A binder on the two-helix face of the S30EA / sigma 54 modulation protein

The binder studied here, an antibody Fv made of one heavy and one light variable domain, covered a face of the target built mainly from two helices and a short loop. The first helix offered a strongly charged surface, mostly acidic but with a basic residue among the acids, and an oily patch at one end. The second helix added a proline, another acid and a small greasy strip. The target was the bacterial sigma 54 modulation protein / S30EA ribosomal protein, whose family is known for binding ribosomes. Every structure and binding effect described below, however plausible, was computed and not measured.

Target sequence: MQIQVNTDDNISGRETLVARVQEDVEQGLARFAQQVTRIEVHLSDENAAKPGDSDKRCLMEARPSGQKPVAVTHMAATLPEAWAGAIKKLRALLDTQLGKLNEKKGAESIRDNDLR

Starting design, heavy and light chains: VH: EVQLVESGGGLVQPGGSLRLSCAASEFTLSFYGMSWVRQAPGKGLEWVSVILVSGRTYYADSVKGRFTISRDNSKNTLYLQMNSLRAEDTGVYYCARLDFRYLAYWGQGTLVTVSS VL: DIQMTQSPSSLSASVGDRVTITCQASQDIIMFLNWYQQKPGKAPKLLIFDASTLQTGVPSRFSASGSGTDFTFTISSLQPEDIATYYCHQSVSRPETFGQGTRLEIK

In silico complex, binder last:
Amino acid sequence: MQIQVNTDDNISGRETLVARVQEDVEQGLARFAQQVTRIEVHLSDENAAKPGDSDKRCLMEARPSGQKPVAVTHMAATLPEAWAGAIKKLRALLDTQLGKLNEKKGAESIRDNDLR
Amino acid sequence: EVQLVESGGGLVQPGGSLRLSCAASEFTLSFYGMSWVRQAPGKGLEWVSVILVSGRTYYADSVKGRFTISRDNSKNTLYLQMNSLRAEDTGVYYCARLDFRYLAYWGQGTLVTVSS
Amino acid sequence: DIQMTQSPSSLSASVGDRVTITCQASQDIIMFLNWYQQKPGKAPKLLIFDASTLQTGVPSRFSASGSGTDFTFTISSLQPEDIATYYCHQSVSRPETFGQGTRLEIK
């Protein structure tokens, strides 16, 4: 699973942030590593354009093999919250799109909006 | 609820070995990074080791080469193999589950005493 | 290795007081600092992660701020149940490191 991270020009500490994001994505989506070929992450700081508390944005796109891509956006007060929220949203969408094959909680909970 | 239960602590002579276990329940251990953290009597917390979802491991310099973190996914159990024990290894050993990189859930700890 | 230095090492305060603890990192850790509470005889509990984000279920009297090397943890109105030792923890670089702890007592 390839993870590409792109950051806004005004985000300081880019090398450390990129390394942290890559590891968080790798760990948070690890159960999809055999099914997803690529994850693209885009981080931006929108404080100059938008007043308010939730001005950090993470756009995250997954490319499952043989499936249509899925993408999510999450806004938060900090960059780590933004990408953590995006990971959680993307995990939920991948569970739905690919079925919950790796998730067993004592009951069958596979949901799929596609033909199954 | 998430539960972590450590075991395998006890009294051991310097140069001896112990194997600590951390039984996980209410979650699949292999989906999360797992850490060991120790605390000498009356002292602060010391990070010992982590195993990531990928299987990569990292160790504190004070234990590197002597301690081995591992897991058995079929038993939902984390291990710490401790060899060549020293008096300074005495303390309470906690296992913890990571949410991303922060130690969100902790066990109750198991006491290791290294003494003649 | 990144060293974490907490101040003060211990303090006493009255119920209702505002309590402040500081943590200084030997290198730039951006916002990757976490705060834990450990009550006597108990395991540590995560209160705040990534400098300022409260863990779910943590009372709003707890707050924290900072970036780079200087971080602050605050209890706005001290309660009797807040008797504990508090630790900062950097999670940016391995080996991960904790501050030496701050023991908080009620007068």

Binder residues carry the prefix H: or L:, and unprefixed residues belong to the target; numbering runs sequentially along each chain. At the start, the heavy chain covered the acidic part of the first helix. H:L52 lay against E23, H:R56 formed a salt bridge with E26, H:V53 touched Q27 and A30, and H:F31 rested on R31. From the third heavy loop, H:F100 filled the strip formed by D24, A84 and I87, while H:R101 paired with E23 despite sitting close to the like-charged R20. The light chain held the other end: L:I30 on G13 and T16, L:F32 among T16, L17, R20 and W83, L:M31 on P80, L:D50 in a salt bridge with R20, and L:R94 in another with E23.

The first round combined H:F100→W in the third heavy loop with L:M31→E and L:T53→N in the first two light loops. Predicted affinity was far lower, and the working design stayed as it was. The model gave no trustworthy placement for the altered binder, so its contacts could not be compared with the old ones, in which H:F100 filled the greasy strip, L:M31 covered P80 and L:T53 only grazed E81. One possible reason is that glutamate, being charged, was a poor replacement for an oily side chain on proline, but the three swaps could not be separated.

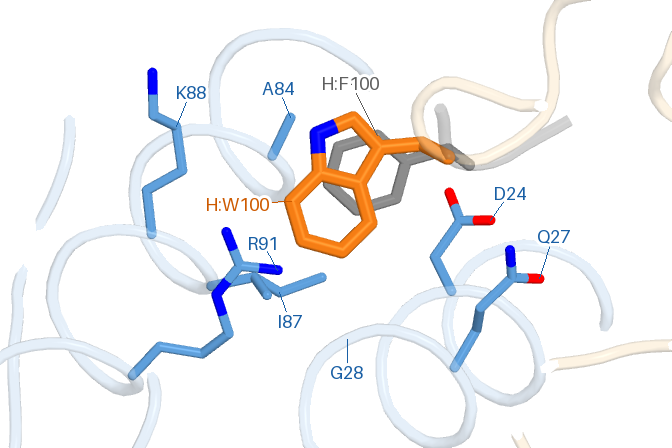
H:F100→W, with the old side chain in gray, the new one in orange and target residues including D24, A84 and I87 in blue. Here and below, any dashes link polar atoms that lie close in one sampled model; the text goes by what most predictions agree on, which may be fewer bonds.

In the second round, H:L52→I changed the second heavy loop where it met E23. The swap was expected to hurt binding, and it was not kept. Isoleucine still touched E23, but the whole pose shifted. The two side chains are equally oily and differ in shape, so the fit was probably what suffered.

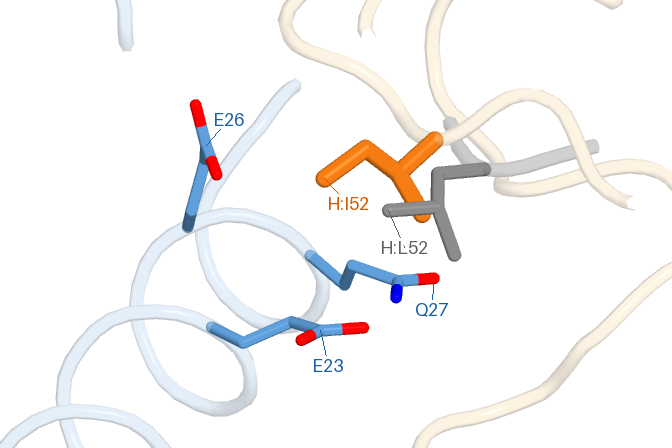
H:L52→I beside E23, E26 and Q27.

The third round put H:L52→R and H:S54→P in the second heavy loop and L:F32→D in the first light loop. A predicted loss followed, and the working design was retained. On paper the heavy chain gained: H:R52 formed salt bridges with E23 and D24, and H:P54 settled on E26. On the light side, however, the aromatic contacts of L:F32 with T16, L17, R20 and W83 gave way to a single salt bridge between L:D32 and K88. The pose moved, and H:R101 drew away from R20. Losing a large aromatic side chain may have outweighed the new charge pairs, though no swap was tried alone here.

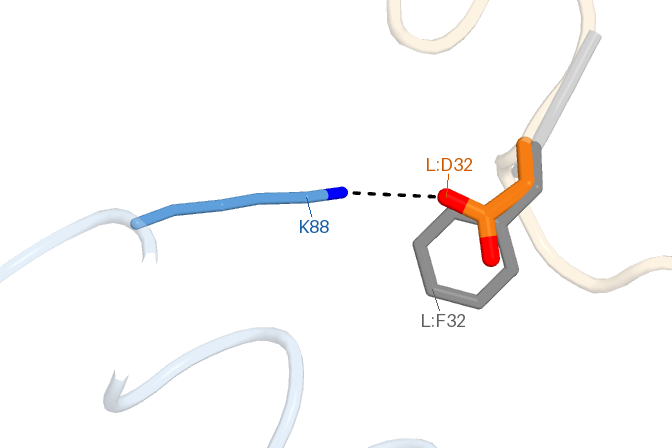
L:F32→D near K88, with the old binder laid onto the new pose.

L:S52→T, in the second light loop, made up the fourth round. It was predicted to be tolerated, with affinity about unchanged, and was not carried forward. Serine had no lasting contact with the target, and threonine only brushed T78. One added methyl group at the rim plausibly had little to act on.

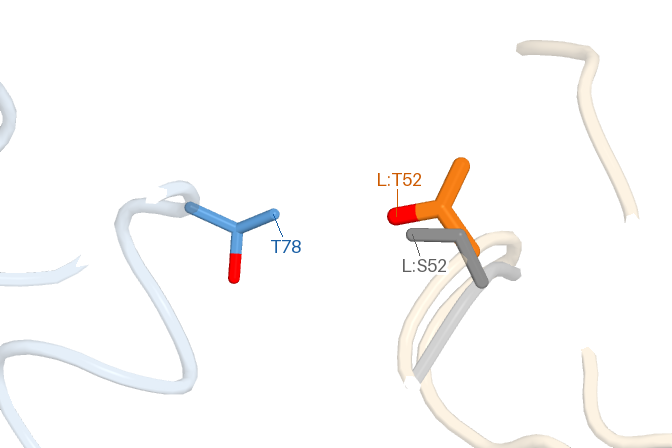
L:S52→T near T78.

The fifth round joined three heavy-chain swaps, one in each loop: H:F31→S, H:L52→H and H:F100→Y. Together they were predicted to be severely damaging, and the working design was unchanged. Again no reliable pose emerged. The original side chains had covered R31, E23 and the D24, A84 and I87 strip respectively. All three replacements were more polar, so a loss of oily contact is a reasonable inference, but the blame cannot be divided.

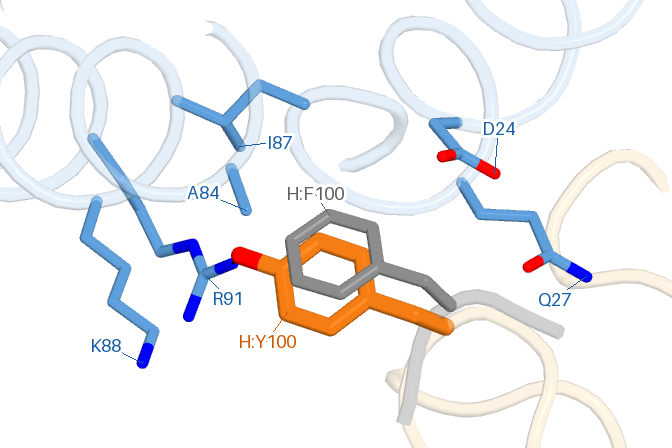
H:F100→Y facing D24, A84 and I87.

The sixth round held one swap, L:M31→E, in the first light loop. Predicted affinity was lower, and methionine stayed. Glutamate still rested on P80 and also reached T78, yet the pose shifted, L:F32 left L17, and L:D50 lost its salt bridge with R20. A negative charge gained no partner on this patch, which probably suited methionine's oily chain better.

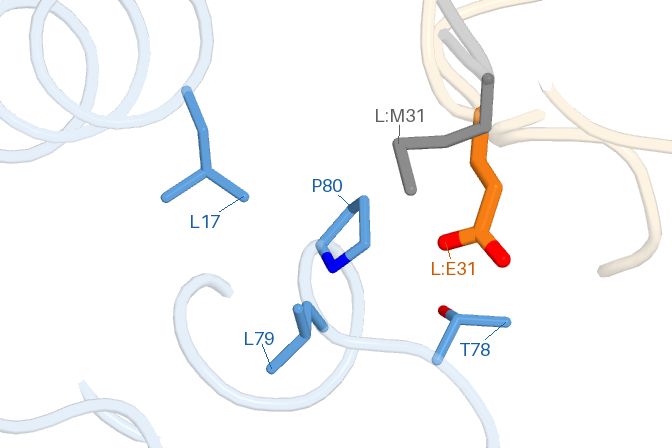
L:M31→E beside T78 and P80.

In the seventh round, the neighboring L:I30→L was made. The swap brought a predicted gain and was adopted into the working design. Isoleucine had touched G13 and T16; leucine kept both and extended to L17, while L:F32 gave up its own contact with L17. The likely benefit was a better oily match to the leucine on the target.

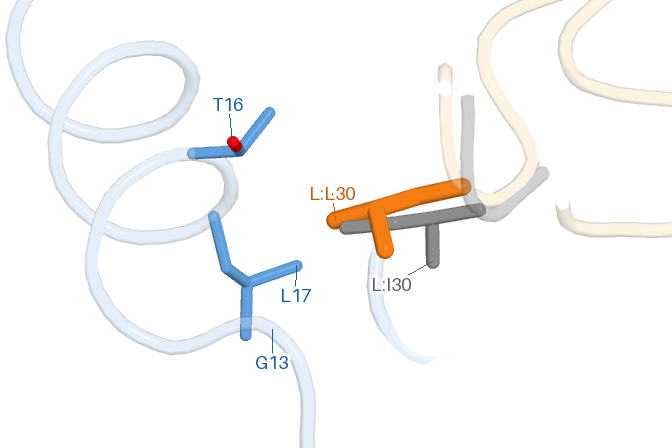
L:I30→L among G13, T16 and L17.

The eighth round brought together H:F27→T in the first heavy loop, H:V53→Y in the second and H:Y105→Q in the third. This set was expected to hurt badly and was dropped. H:F27 and H:Y105 had no steady contact with the target, whereas H:V53 sat on Q27 and A30. The pose was too uncertain to read; tyrosine's bulk at position 53 may have been hard to fit, but that remains a guess within a group of three.

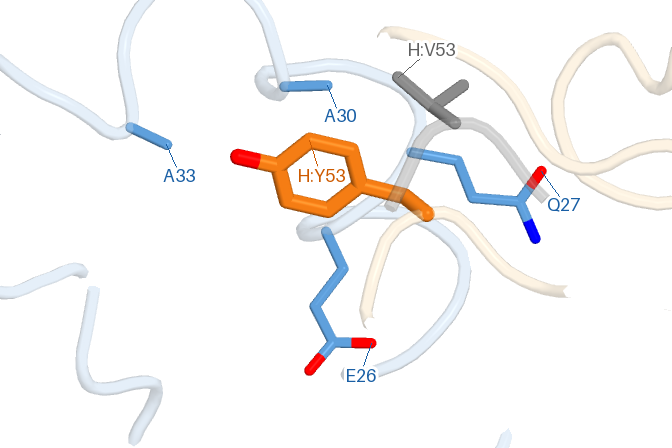
H:V53→Y near E26, Q27 and A30.

The ninth round changed H:Y105→I alone. The swap was predicted to be harmless, neither raising nor lowering affinity noticeably, and the working design kept its tyrosine. Neither side chain held a steady contact with the target, which fits the flat result. The contact between L:L30 and L17 disappeared from the model without visible cost.

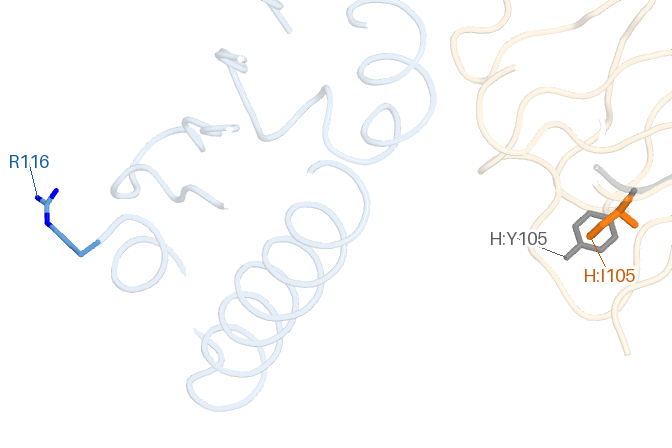
H:Y105→I, with R116 of the target.

The tenth round united H:G33→L and H:V53→I in the first two heavy loops with L:S91→P in the third light loop. Predicted affinity fell far below that of the working design, which was retained. H:G33 had made a hydrogen bond to Q27 through its backbone; H:L33 merely pressed on Q27. H:I53 lost A30, H:L52 came away from E23, and L:P91 still only skimmed R20. Leucine's bulk may have displaced the backbone from Q27, but the size of the drop cannot be assigned to any one swap.

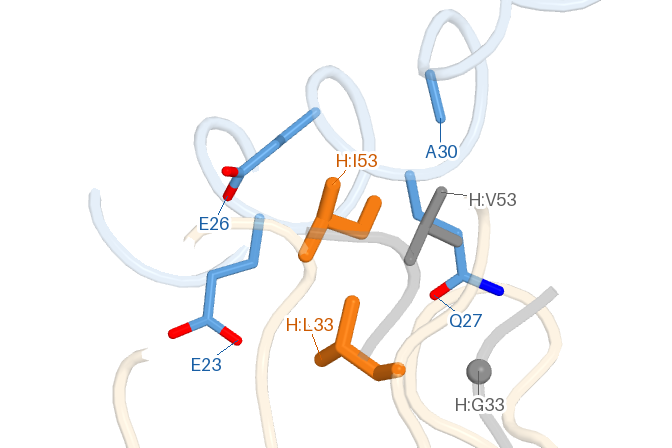
H:G33→L and H:V53→I around E23, Q27 and A30.

For the eleventh round, H:E26→D in the first heavy loop and H:D99→P in the third were paired with L:L30→V. The combination was predicted to be strongly damaging and was discarded. H:D26 gained a salt bridge and a backbone hydrogen bond to R111, while position 99 touched nothing steadily before or after. L:V30 kept T16 but lost G13 and L17, a loss that its shorter side chain could account for. L:F32 and L:V92 made up some of that contact, so the contacts alone do not explain so large a drop.

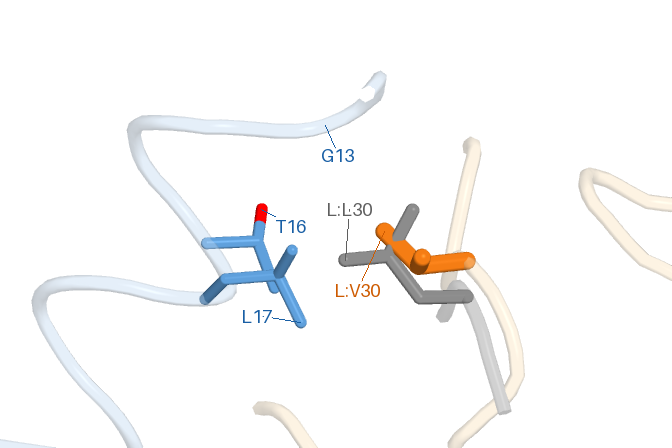
L:L30→V among G13, T16 and L17.

The twelfth round replaced the aromatic H:F31 with isoleucine, H:F31→I. Predicted affinity was about level, and phenylalanine remained. Isoleucine no longer held R31, while L:F32 picked up L17. The contact with R31 at the edge therefore seems to have been worth little by itself.

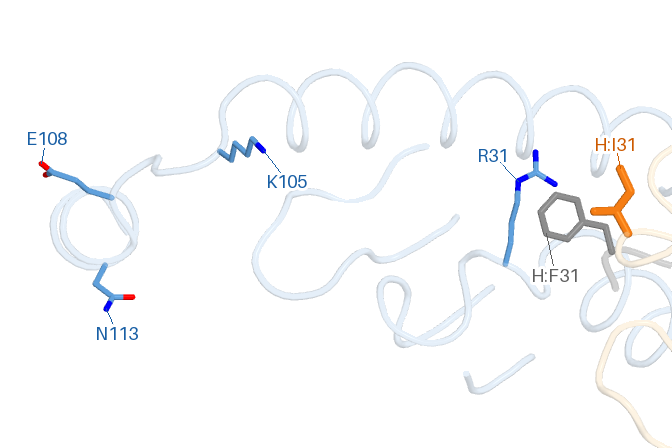
H:F31→I near R31 and K105.

H:T28→I, also in the first heavy loop, formed the thirteenth round. It was predicted to be tolerated, with no clear change, and was not adopted. Neither threonine nor isoleucine had a steady contact with the target, a sufficient reason for a small effect. H:L52 lost its contact with E23 in this model, again with no evident penalty.

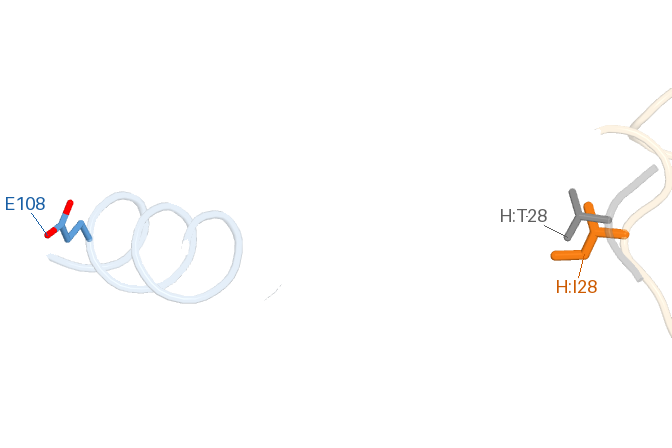
H:T28→I near E108.

The fourteenth round returned to the first light loop with L:L30→R. A large predicted loss resulted, and leucine was kept. Arginine left G13, T16 and L17 for T78 and E81, and it ended up near the like-charged R20. The pose shifted, with H:R101 trading its salt bridge with E23 for one with D24. A positive charge beside R20, in place of an oily contact, is the probable cause.

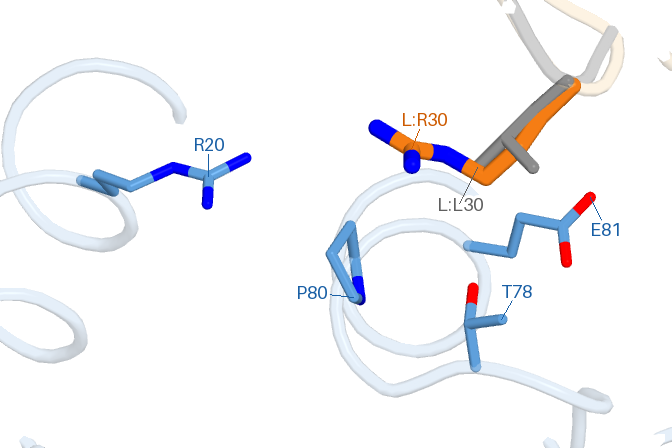
L:L30→R near R20, T78 and E81, with the old binder laid onto the new pose.

In the fifteenth round, H:G33→N altered the first heavy loop where its backbone met Q27. The swap was predicted to be advantageous and entered the working design. Asparagine preserved the backbone hydrogen bond and added a second hydrogen bond to Q27, along with direct contact. The pose shifted, with H:F31 reaching A30, H:V53 reaching E26 and L:F32 reaching L17. A small polar side chain plausibly suited the polar glutamine.

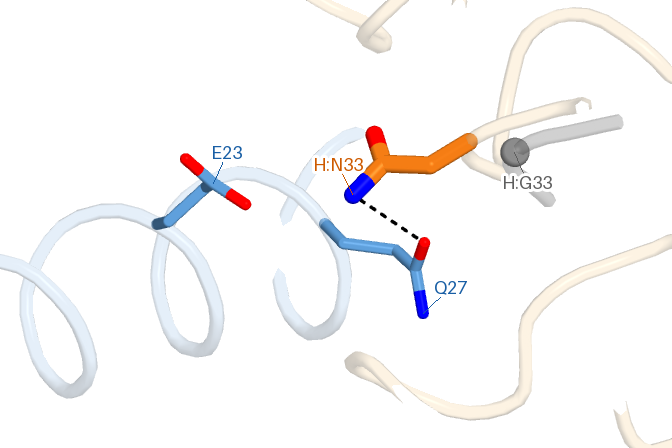
H:G33→N beside E23 and Q27.

The sixteenth round placed valine at three positions: H:N33→V, H:R101→V and L:D50→V. Predicted affinity was far lower, and none was kept. No dependable pose was obtained. Beforehand, H:N33 had bonded to Q27, H:R101 had lain along R20, and L:D50 had rested on P80. Valine can offer neither charge nor a side-chain hydrogen bond, which may have mattered on so polar a surface, though the three effects stayed entangled.

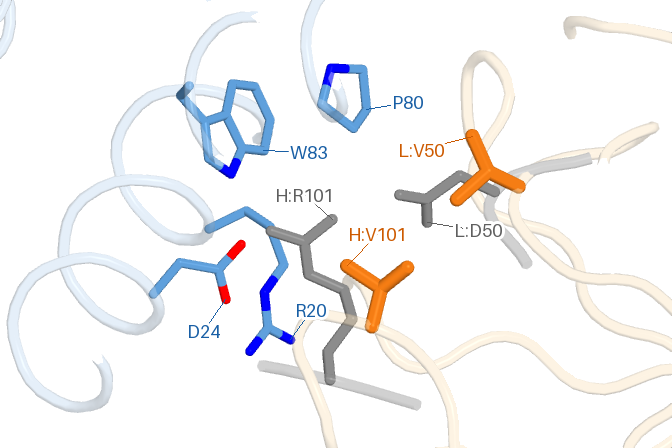
H:R101→V and L:D50→V near R20, D24 and P80.

The seventeenth round gathered H:S30→W, H:Y32→L and H:N33→H, all in the first heavy loop. The trio was expected to hurt, and the working design stood. H:W30 found no steady contact, and H:L32 pressed on Q27. H:H33 kept its backbone hydrogen bond to Q27, but its side chain bonded to the backbone of E23 instead of to Q27. Histidine's greater size may have disturbed the fit, since the pose moved, but the contacts do not settle which swap was responsible.

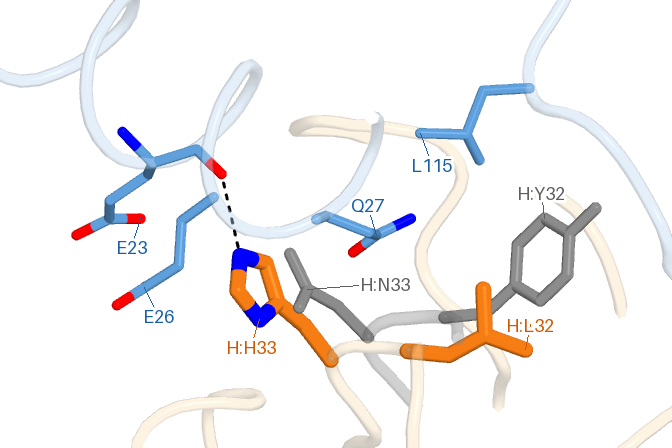
H:N33→H and H:Y32→L near E23, E26 and Q27.

The eighteenth round combined H:Y102→R in the third heavy loop with L:T53→R and L:S91→D in the second and third light loops. The set was predicted to be helpful and was taken into the working design. L:R53 added a salt bridge to the existing contact with E81, and L:D91 gained both a salt bridge and a backbone hydrogen bond to R20. H:102 had no steady contact before or after. The two new pairs of opposite charge probably account for the gain, but neither was tested alone.

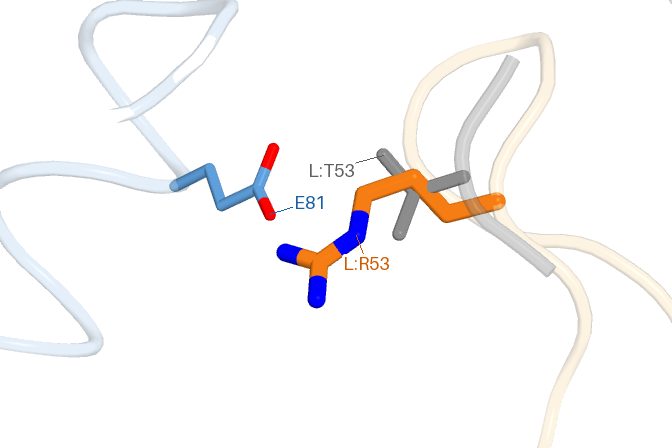
L:T53→R beside E81.

The best design overall was the one that left this round. It carried L:I30→L, H:G33→N, H:Y102→R, L:T53→R and L:S91→D, and its predicted affinity was far higher than that of the start.

Final design, heavy and light chains: VH: EVQLVESGGGLVQPGGSLRLSCAASEFTLSFYNMSWVRQAPGKGLEWVSVILVSGRTYYADSVKGRFTISRDNSKNTLYLQMNSLRAEDTGVYYCARLDFRRLAYWGQGTLVTVSS VL: DIQMTQSPSSLSASVGDRVTITCQASQDILMFLNWYQQKPGKAPKLLIFDASRLQTGVPSRFSASGSGTDFTFTISSLQPEDIATYYCHQDVSRPETFGQGTRLEIK

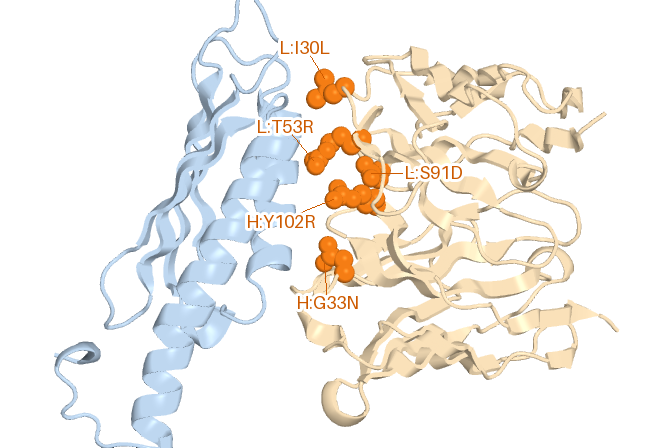
The whole final complex, with the target in pale blue, the binder in pale orange and the side chains that differ from the start as orange spheres.

Taken together, the predictions favored a binder that matched each part of this face in kind. Against G13, T16 and L17, position L:30 called for an oily side chain, with leucine ahead of isoleucine; arginine there was strongly disfavored, and valine appeared only in a failing group. L:31 needed an uncharged, oily residue over P80, as glutamate was harmful even alone. L:F32 and H:F100 were best left aromatic and unchanged, although their replacements were tried only in company.

On the acidic helix, H:52 favored leucine, since even isoleucine cost affinity. H:33 favored a small residue that kept its backbone bond to Q27, and asparagine improved on glycine; bulkier choices appeared only in losing groups. H:V53 was likewise safest unchanged. Charge was best placed opposite its partner: an acid at L:91 for R20, arginine at L:53 for E81, and the existing arginines H:R101 and L:R94 for E23. The support for L:91 and L:53 came from a joint swap, and L:R94 was never varied. H:28, H:31, H:105 and L:52 tolerated the single swaps tried, so they offered little leverage. The changes to avoid were an unpartnered charge on the oily patches, a positive charge beside R20, and added bulk where the heavy chain met Q27, the last with the doubt that grouped swaps leave.